Q: The target is a DUF4354 family protein from Pseudomonas aeruginosa: PPAISRFFTLLPLGISHPLSVFARQGDKGSVSVGDKHFRTQAFKVRLVNAAKSEISLKNSCLVAQSAAGQSFRLDTVDEELTADTLKPGASVEGDAIFASEDDAVYGASLVRLSDRCK

The starting nanobody, numbered sequentially, is: QVQLVETGGGLVQAGGSLRLSCAASGRKFKSLLMAWFRQAPGTEREFVALITLSRVIYYADSVKGRFVISRDNDKNMAYLQMNSLKSEDTAIYYCGAVPKLGSGGRPLEEAVDYWGQGTQVTVSS

The predicted pose of the binder on its target:
């Protein structure tokens, strides 16, 4: 059965932000880039804005994480997940794919939003 | 439905630099991975560099340390800064857009849905 995860990100002022991220694992895969082979892990992701105000996603990015705390950056994402804002009560969903040079990404079990996208 | 236009190619002496640009129009640029490939006469097209949505970057070994890929999502642009150019870098350079990596271990080139027309880079001694 797919894993579904949920979390809240604290804002700099200590305010709990009511954006919910739901994710379940999808297909595993790989891709060749020159001489390198990367492993990929897809997730079906749903972002839900339960707040009464619009949320900006412009400076946010999706990050997958293993139970051991290793983080993986987004390689691809469906267009629906690239919205700059999310209106009150709205949700969007689509596939997000994460990668690693070894098989560590296959241990990814949750997805979160990060404001540290560099 | 995505149009890519490369600019910035030309003739340069060995050791010199060029900056290639790839302007994208059409679908949301932020959902695309952007890549550069090149093809010299009589050879197969080869991977040069890839930049993902989160700015994770991959380079071919032959250009690592000399080329820098970047993107500007607000301007719908991808760039390839080429430094310390060698005669071996002479090729037609293509930008490509990858909407979604597939599964199954296929080469990145097969995941490219949209190609530019190419821009010639010639490095003379």
């Amino acid at each position: 059965p797919p894993a579904i995860s949920r979390f809240f990100t604290l804002l700099p002022l200590g305010i709990s932000h009511p954006l919910s991220v739901f994710a379940r694992q999808g297909d595993k895969g790989s891709v060749s880039v020159g001489d390198k082979h990367f492993r990929t892990q897809a997730f079906k992701v749903r972002l839900v804005n339960a707040a009464k105000s619009e949320i900006s996603l412009k400076n946010s990015c999706l990050v997958a994480q293993s139970a051991a705390g290793q983080s993986f950056r987004l390689d691809t994402v469906d267009e629906e997940l690239t919205a700059d804002t999310l209106k009150p009560g709205a949700s969007v969903e689509g596939d997000a794919i994460f990668a690693s040079e070894d098989d560590a990404v296959y241990g990814a079990s949750l997805v979160r939003l990060s404001d540290r996208c560099k | 439905q995505v149009q890519l236009v490369e600019t910035g190619g030309g003739l340069v002496q060995a050791g010199g630099s060029l900056r290639l640009s790839c302007a994208a129009s059409g679908r949301k640029f932020k959902s695309l991975l952007m890549a550069w490939f090149r093809q010299a006469p009589g050879t197969e097209r080869e991977f040069v560099a890839l930049i993902t949505l989160s700015r994770v970057i991959y380079y071919a070994d032959s250009v690592k340390g000399r080329f820098v890929i970047s993107r500007d999502n607000d301007k719908n642009m991808a760039y390839l800064q080429m430094n310390s150019l060698k005669s071996e870098d002479t090729a037609i350079y293509y930008c490509g857009a990858v909407p979604k990596l597939g599964s199954g271990g296929r080469p990145l080139e097969e995941a490219v849905d949209y190609w530019g027309q190419g821009t010639q880079v010639t490095v003379s001694s």

A: All structures and outcomes here are model predictions, with no experimental test behind them.

Q: Would S54->N, in the binder's CDR2, make a stronger or a weaker candidate?

A: Neither; it seems equivalent. Serine rests against the target's R73 and hydrogen-bonds to the backbone of L74. Asparagine only grazes these residues, along with C61 and K118, yet the lost bond carries no evident cost. The baseline keeps serine.

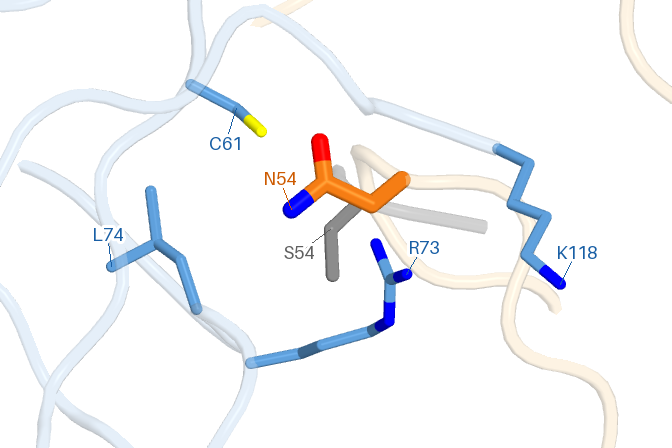
S54->N beside the target's C61, R73, L74 and K118, with the old side chain gray, the new one orange and target residues blue. In every panel, a dashed line is a polar contact in that particular model; the text counts only contacts that most of the models share.

Q: With Y58->D, also in CDR2, would the binder hold on more firmly?

A: Yes, more firmly, the model predicts. Tyrosine leans on the target's F38, whereas aspartate forms a salt bridge with its K36. A complementary charge apparently serves better here than an aromatic ring. D58 joins the baseline.

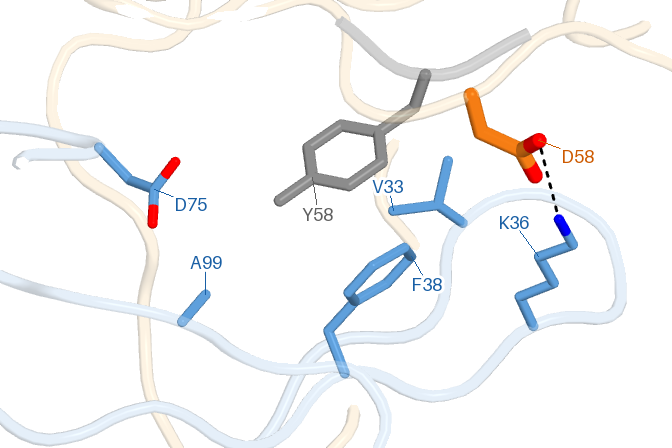
Y58->D among the target's V33, K36 and F38.

Q: Assuming G102->L were built into CDR3, would it beat the baseline?

A: Most likely yes, and by a wide margin. Glycine merely brushes the target's S30 and T40, while leucine reaches its I97. Covering that hydrophobic side chain may explain the gain, as may a less flexible loop. The swap is kept.

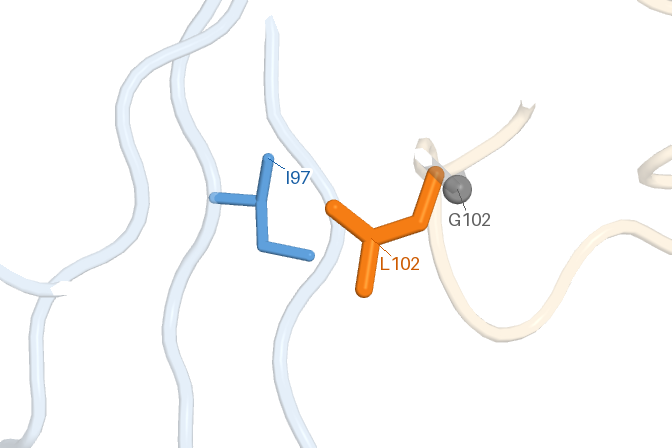
G102->L next to the target's I97.

Q: Up, down or flat: predicted binding after S31->Y in CDR1?

A: Sharply down. Serine sits lightly against the target's V77, D78, E79 and T82. Tyrosine presses on V77 and T82, but the binder's K30 loses its hold on T82, including a hydrogen bond, and its L53 loses V77. The ring probably crowds out its neighbors, and serine stays.

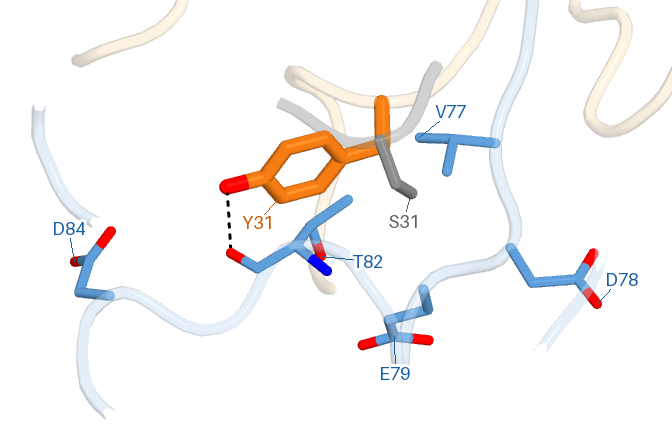
S31->Y near the target's V77, D78, E79 and T82.

Q: Is L53->V, in CDR2, a stronger or a weaker candidate?

A: Stronger, it seems. In the current baseline, leucine contacts the target's V77. Valine lies along the whole stretch from L74 to V77 and makes a backbone-to-backbone hydrogen bond with D75, while the binder's T52 gains a bond to the L74 backbone. The shorter side chain plausibly lets the loop settle closer. V53 is carried forward.

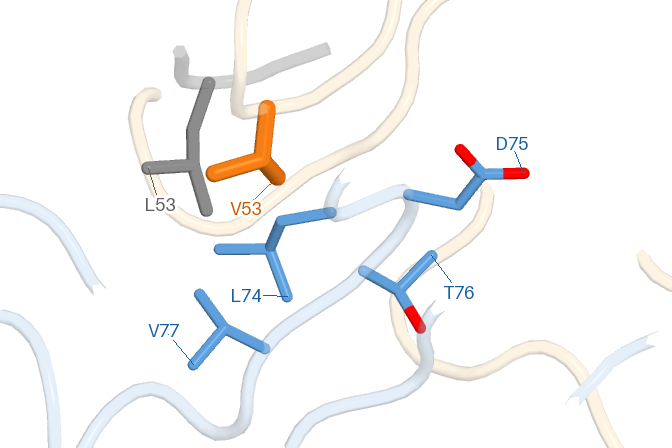
L53->V along the target's L74, D75, T76 and V77.

Q: Would L33->T/V56->L/D58->N/S103->T, spread over all three CDRs, tighten the grip?

A: No, the predicted grip is much weaker. T33 trades leucine's contact with the target's D75 and T76 for a backbone hydrogen bond to D75. L56 still touches the target's R73, and T103 gains bonds to its S30. Neutral N58 lies against V33 and F38 but loses the salt bridge that D58 makes in this baseline, now with R73. The lost charge and lost leucine are both suspects, though neither is isolated. The set is dropped.

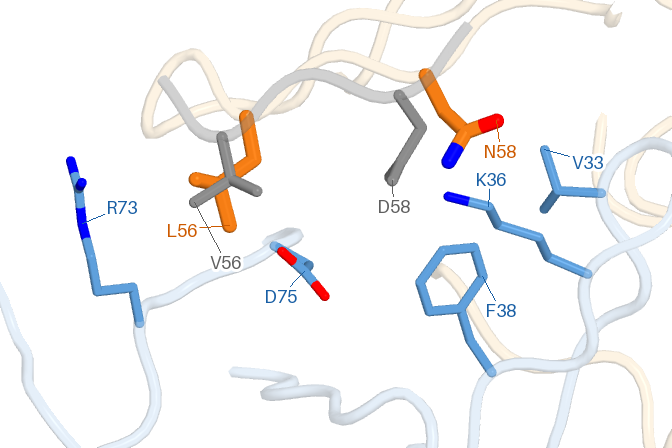
D58->N and V56->L near the target's V33, F38 and R73.

Q: If R27->M/T52->D/V53->I/D58->Q were made in CDR1 and CDR2, would it outdo the baseline?

A: Probably not; it would fall far short. M27 largely loses arginine's contact with the target's E79, and Q58 gives up the bridge to R73. D52 loses threonine's bond to the L74 backbone and puts a negative charge beside the target's D75. I53 keeps valine's contacts, so the charge changes are the likelier cause. None is kept.

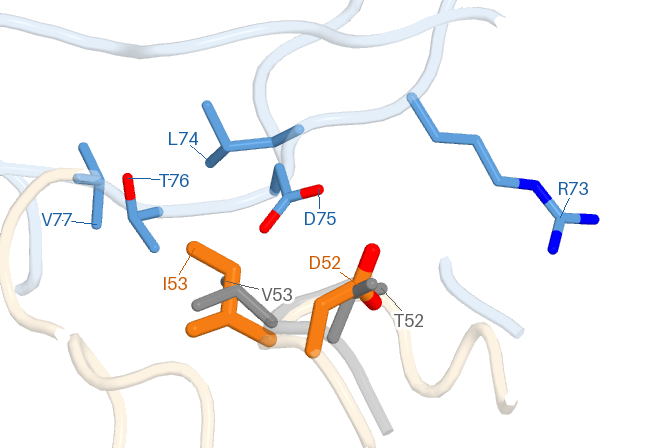
V53->I and T52->D beside the target's stretch from R73 to V77.

Q: Is computed binding up, down or flat after I57->T in CDR2?

A: Flat. Neither isoleucine nor threonine makes a lasting contact with the target, which probably explains why a more polar side chain matters so little. The baseline is unchanged.

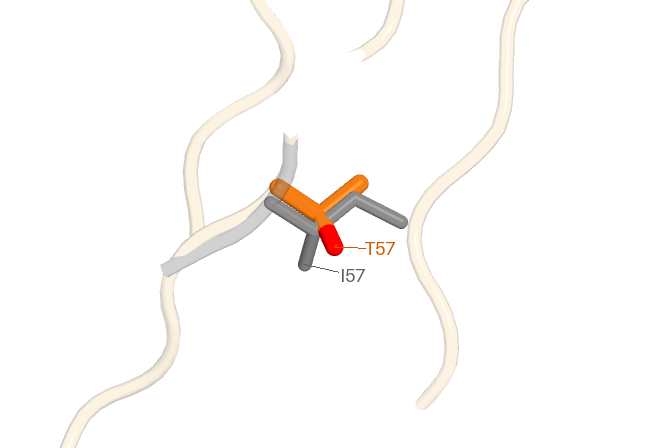
I57->T, with no target residue close enough to be drawn.

Q: Does V56->W, next door, make a stronger or a weaker candidate?

A: Neither; the two look equivalent in the model. Valine touches the target's R73, and tryptophan extends to F38 as well. However, the binder's D58 loses its bridge to R73, and its L33 loses contact with D75. Gains and losses may cancel, and valine remains.

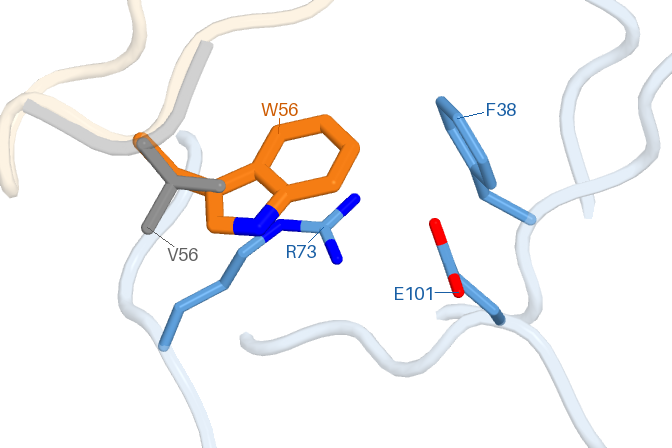
V56->W with the target's F38, R73 and E101.

Q: With S31->N/L33->G/T52->G/P99->M, across the three CDRs, would the binder hold more firmly?

A: No, far less firmly, by prediction. In the baseline, S31 touches the target's V77, L33 covers D75 and T76, T52 bonds to L74, and P99 skims T76 and V77. The variant cannot be placed reliably, so its contacts are unknown. The glycines may strip away support around D75, but that is conjecture. The baseline stands.

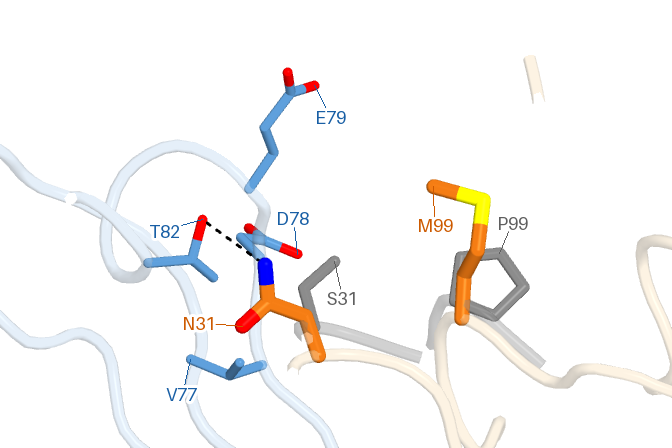
S31->N and P99->M with the target's V77, D78, E79 and T82.

Q: Suppose CDR3 carried L101->Y/S103->I/R106->K/L108->M. Would that beat the baseline?

A: Probably not; they would be even. The binder's L101 touches the target's D75 and bonds to T76, while Y101 spreads over V31, T40, D75, T76 and I97 and hydrogen-bonds to D75. I103 meets the target's D27, M108 adds contact with V33, and both K106 and M108 preserve backbone bonds to S32. Meanwhile, the binder's V53 and S54 lose some hold on D75 and L74, perhaps offsetting the gains. These swaps are not adopted.

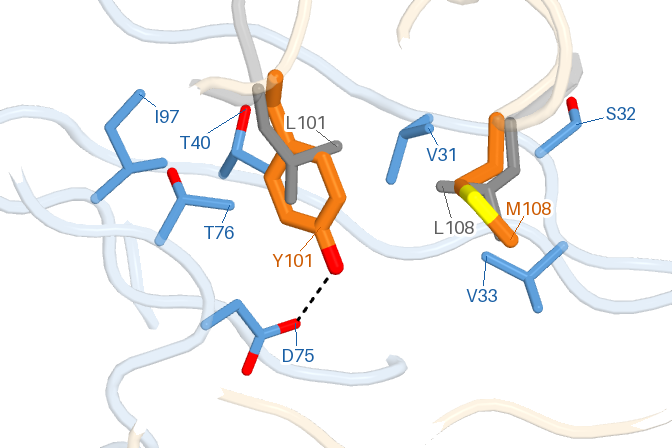
L101->Y and L108->M against the target's V31, S32, V33, T40, D75, T76 and I97.

Q: Up, down or flat: modelled binding after G105->T in CDR3?

A: Flat. Glycine pairs its backbone with that of the target's S30. Threonine also hydrogen-bonds to S30, and the binder's G104 takes over the backbone pairing. The loop seems to have alternative ways of holding this strand, and glycine stays.

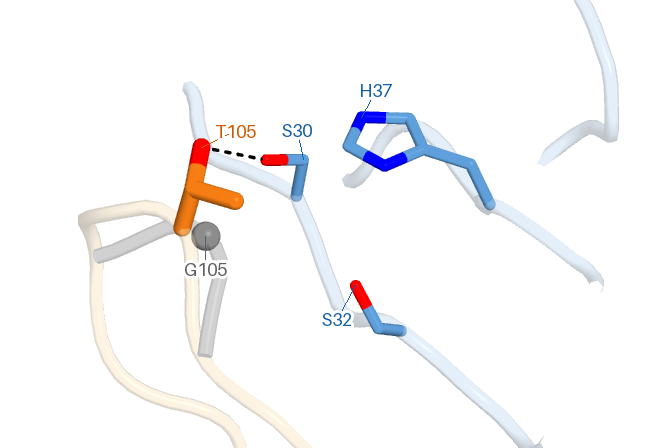
G105->T near the target's S30, S32 and H37.

Q: Would L50->A/T52->Y/L101->F/G104->T, in CDR2 and CDR3, be stronger or weaker?

A: Much weaker, it seems. In the baseline, L50 touches the target's V33, T52 and L101 flank its D75, and G104 brushes S30. No dependable arrangement emerges for the variant, so contacts cannot explain the drop. Tyrosine may be too bulky at position 52, but no single swap can be blamed. All are discarded.

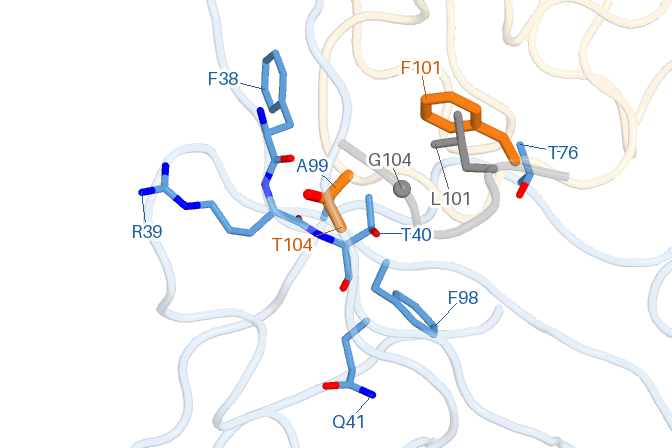
L101->F and G104->T, laid onto the earlier design's pose, near the target's F38, T40 and T76.

Q: Would L33->H, in CDR1, give a firmer hold?

A: No, a far looser one is predicted. Leucine lies against the target's D75 and T76, and histidine hydrogen-bonds to both. But the binder shifts: its F47 and L50 leave the target's V33, and its T52 loses the bond to L74. Leucine's nonpolar shape apparently seats the binder better than new polar bonds do, and it is retained.

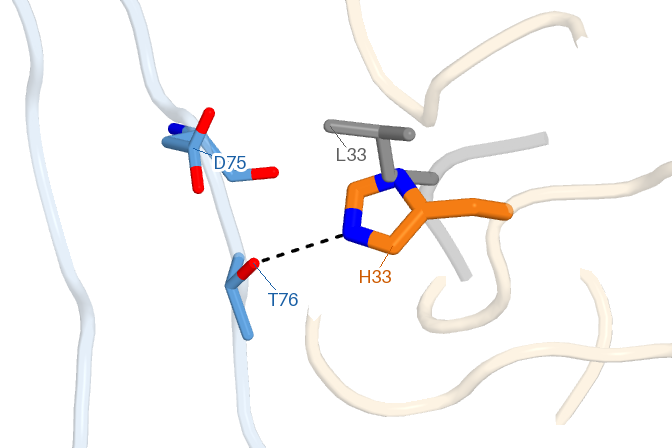
L33->H beside the target's D75 and T76.

Q: Assuming F29->I/L101->Y/R106->K/P107->T were built into CDR1 and CDR3, would it beat the baseline?

A: Most likely, yes. Y101 again reaches beyond leucine's footprint to the target's V31, T40 and I97, and hydrogen-bonds to D75. K106 keeps the backbone bond to S32, T107 grazes V31 and S32 as proline does, and position 29 has no stable contact either way. The binder's V53 gains a backbone bond to L74, though its K28 lets go of E79. Tyrosine is a tempting explanation, but L101->Y/R106->K also appears in the earlier step that ties, so credit belongs to the whole set. It becomes the baseline.

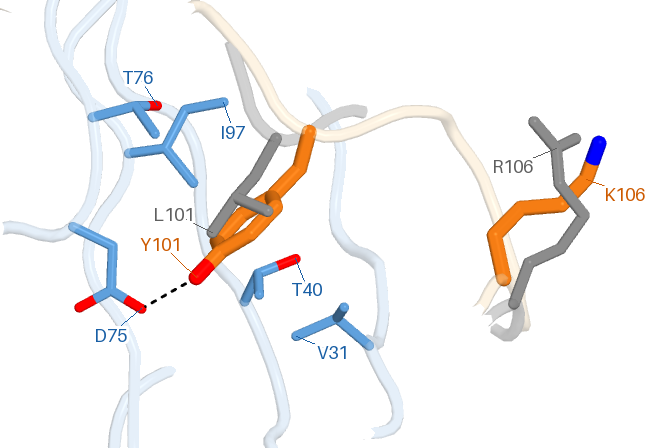
L101->Y and R106->K with the target's V31, T40, D75, T76 and I97.

Q: Is predicted binding up, down or flat after L50->Q in CDR2?

A: Flat. Glutamine rests against the target's V33 just as leucine does, with small gains and losses elsewhere. A polar side chain of similar size seems tolerated, but leucine stays.

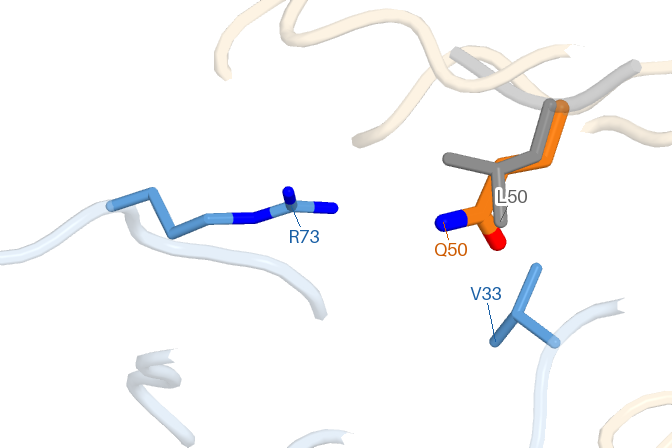
L50->Q near the target's V33 and R73.

Q: Which design comes out best overall?

A: The one carrying F29->I/L53->V/Y58->D/L101->Y/G102->L/R106->K/P107->T. It has a confidently modelled interface and is predicted to bind far better than the starting nanobody.

Its sequence is: QVQLVETGGGLVQAGGSLRLSCAASGRKIKSLLMAWFRQAPGTEREFVALITVSRVIDYADSVKGRFVISRDNDKNMAYLQMNSLKSEDTAIYYCGAVPKYLSGGKTLEEAVDYWGQGTQVTVSS

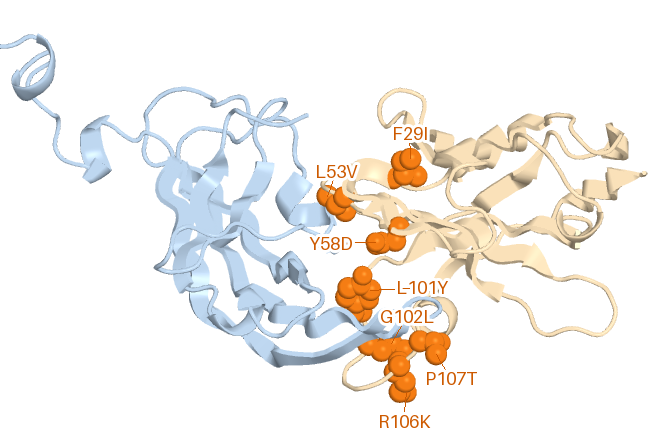
The whole final complex, with the target pale blue, the binder pale orange and side chains that differ from the start as orange spheres.

Q: What does this target want from a binder?

A: The predictions favor a close fit along the target's strand from L74 to V77. That means a compact valine at binder position 53, nonpolar leucine at 33 and a small residue at 31. T52 supplies a hydrogen bond to L74, and every set that replaces it fares much worse, though it is never swapped alone.

In CDR3, they favor leucine over glycine at 102, although its contact with the target's I97 is not evident in the final model. There Y101 covers I97, V31 and T40, while the backbones of residues 106 and 108 pair with the target's S32. The binder's F47, L50 and L108 surround the target's V33.

Charges are complementary in the best design. Aspartate at binder position 58 meets the target's R73, or K36 in an earlier model. The binder's R27, K30 and K100 face the target's E79, D84 and D78/D95 respectively, though their individual worth is untested.

Binder positions 50, 54, 56, 57 and 105 each tolerate the single swap tried, without predicted gain. The predictions argue against a bulky ring at 31 and histidine at 33, and less certainly against an acid at 52 or losing the charge at 58. Extra contacts appear to be a poor bargain when they dislodge those already holding the binder in place.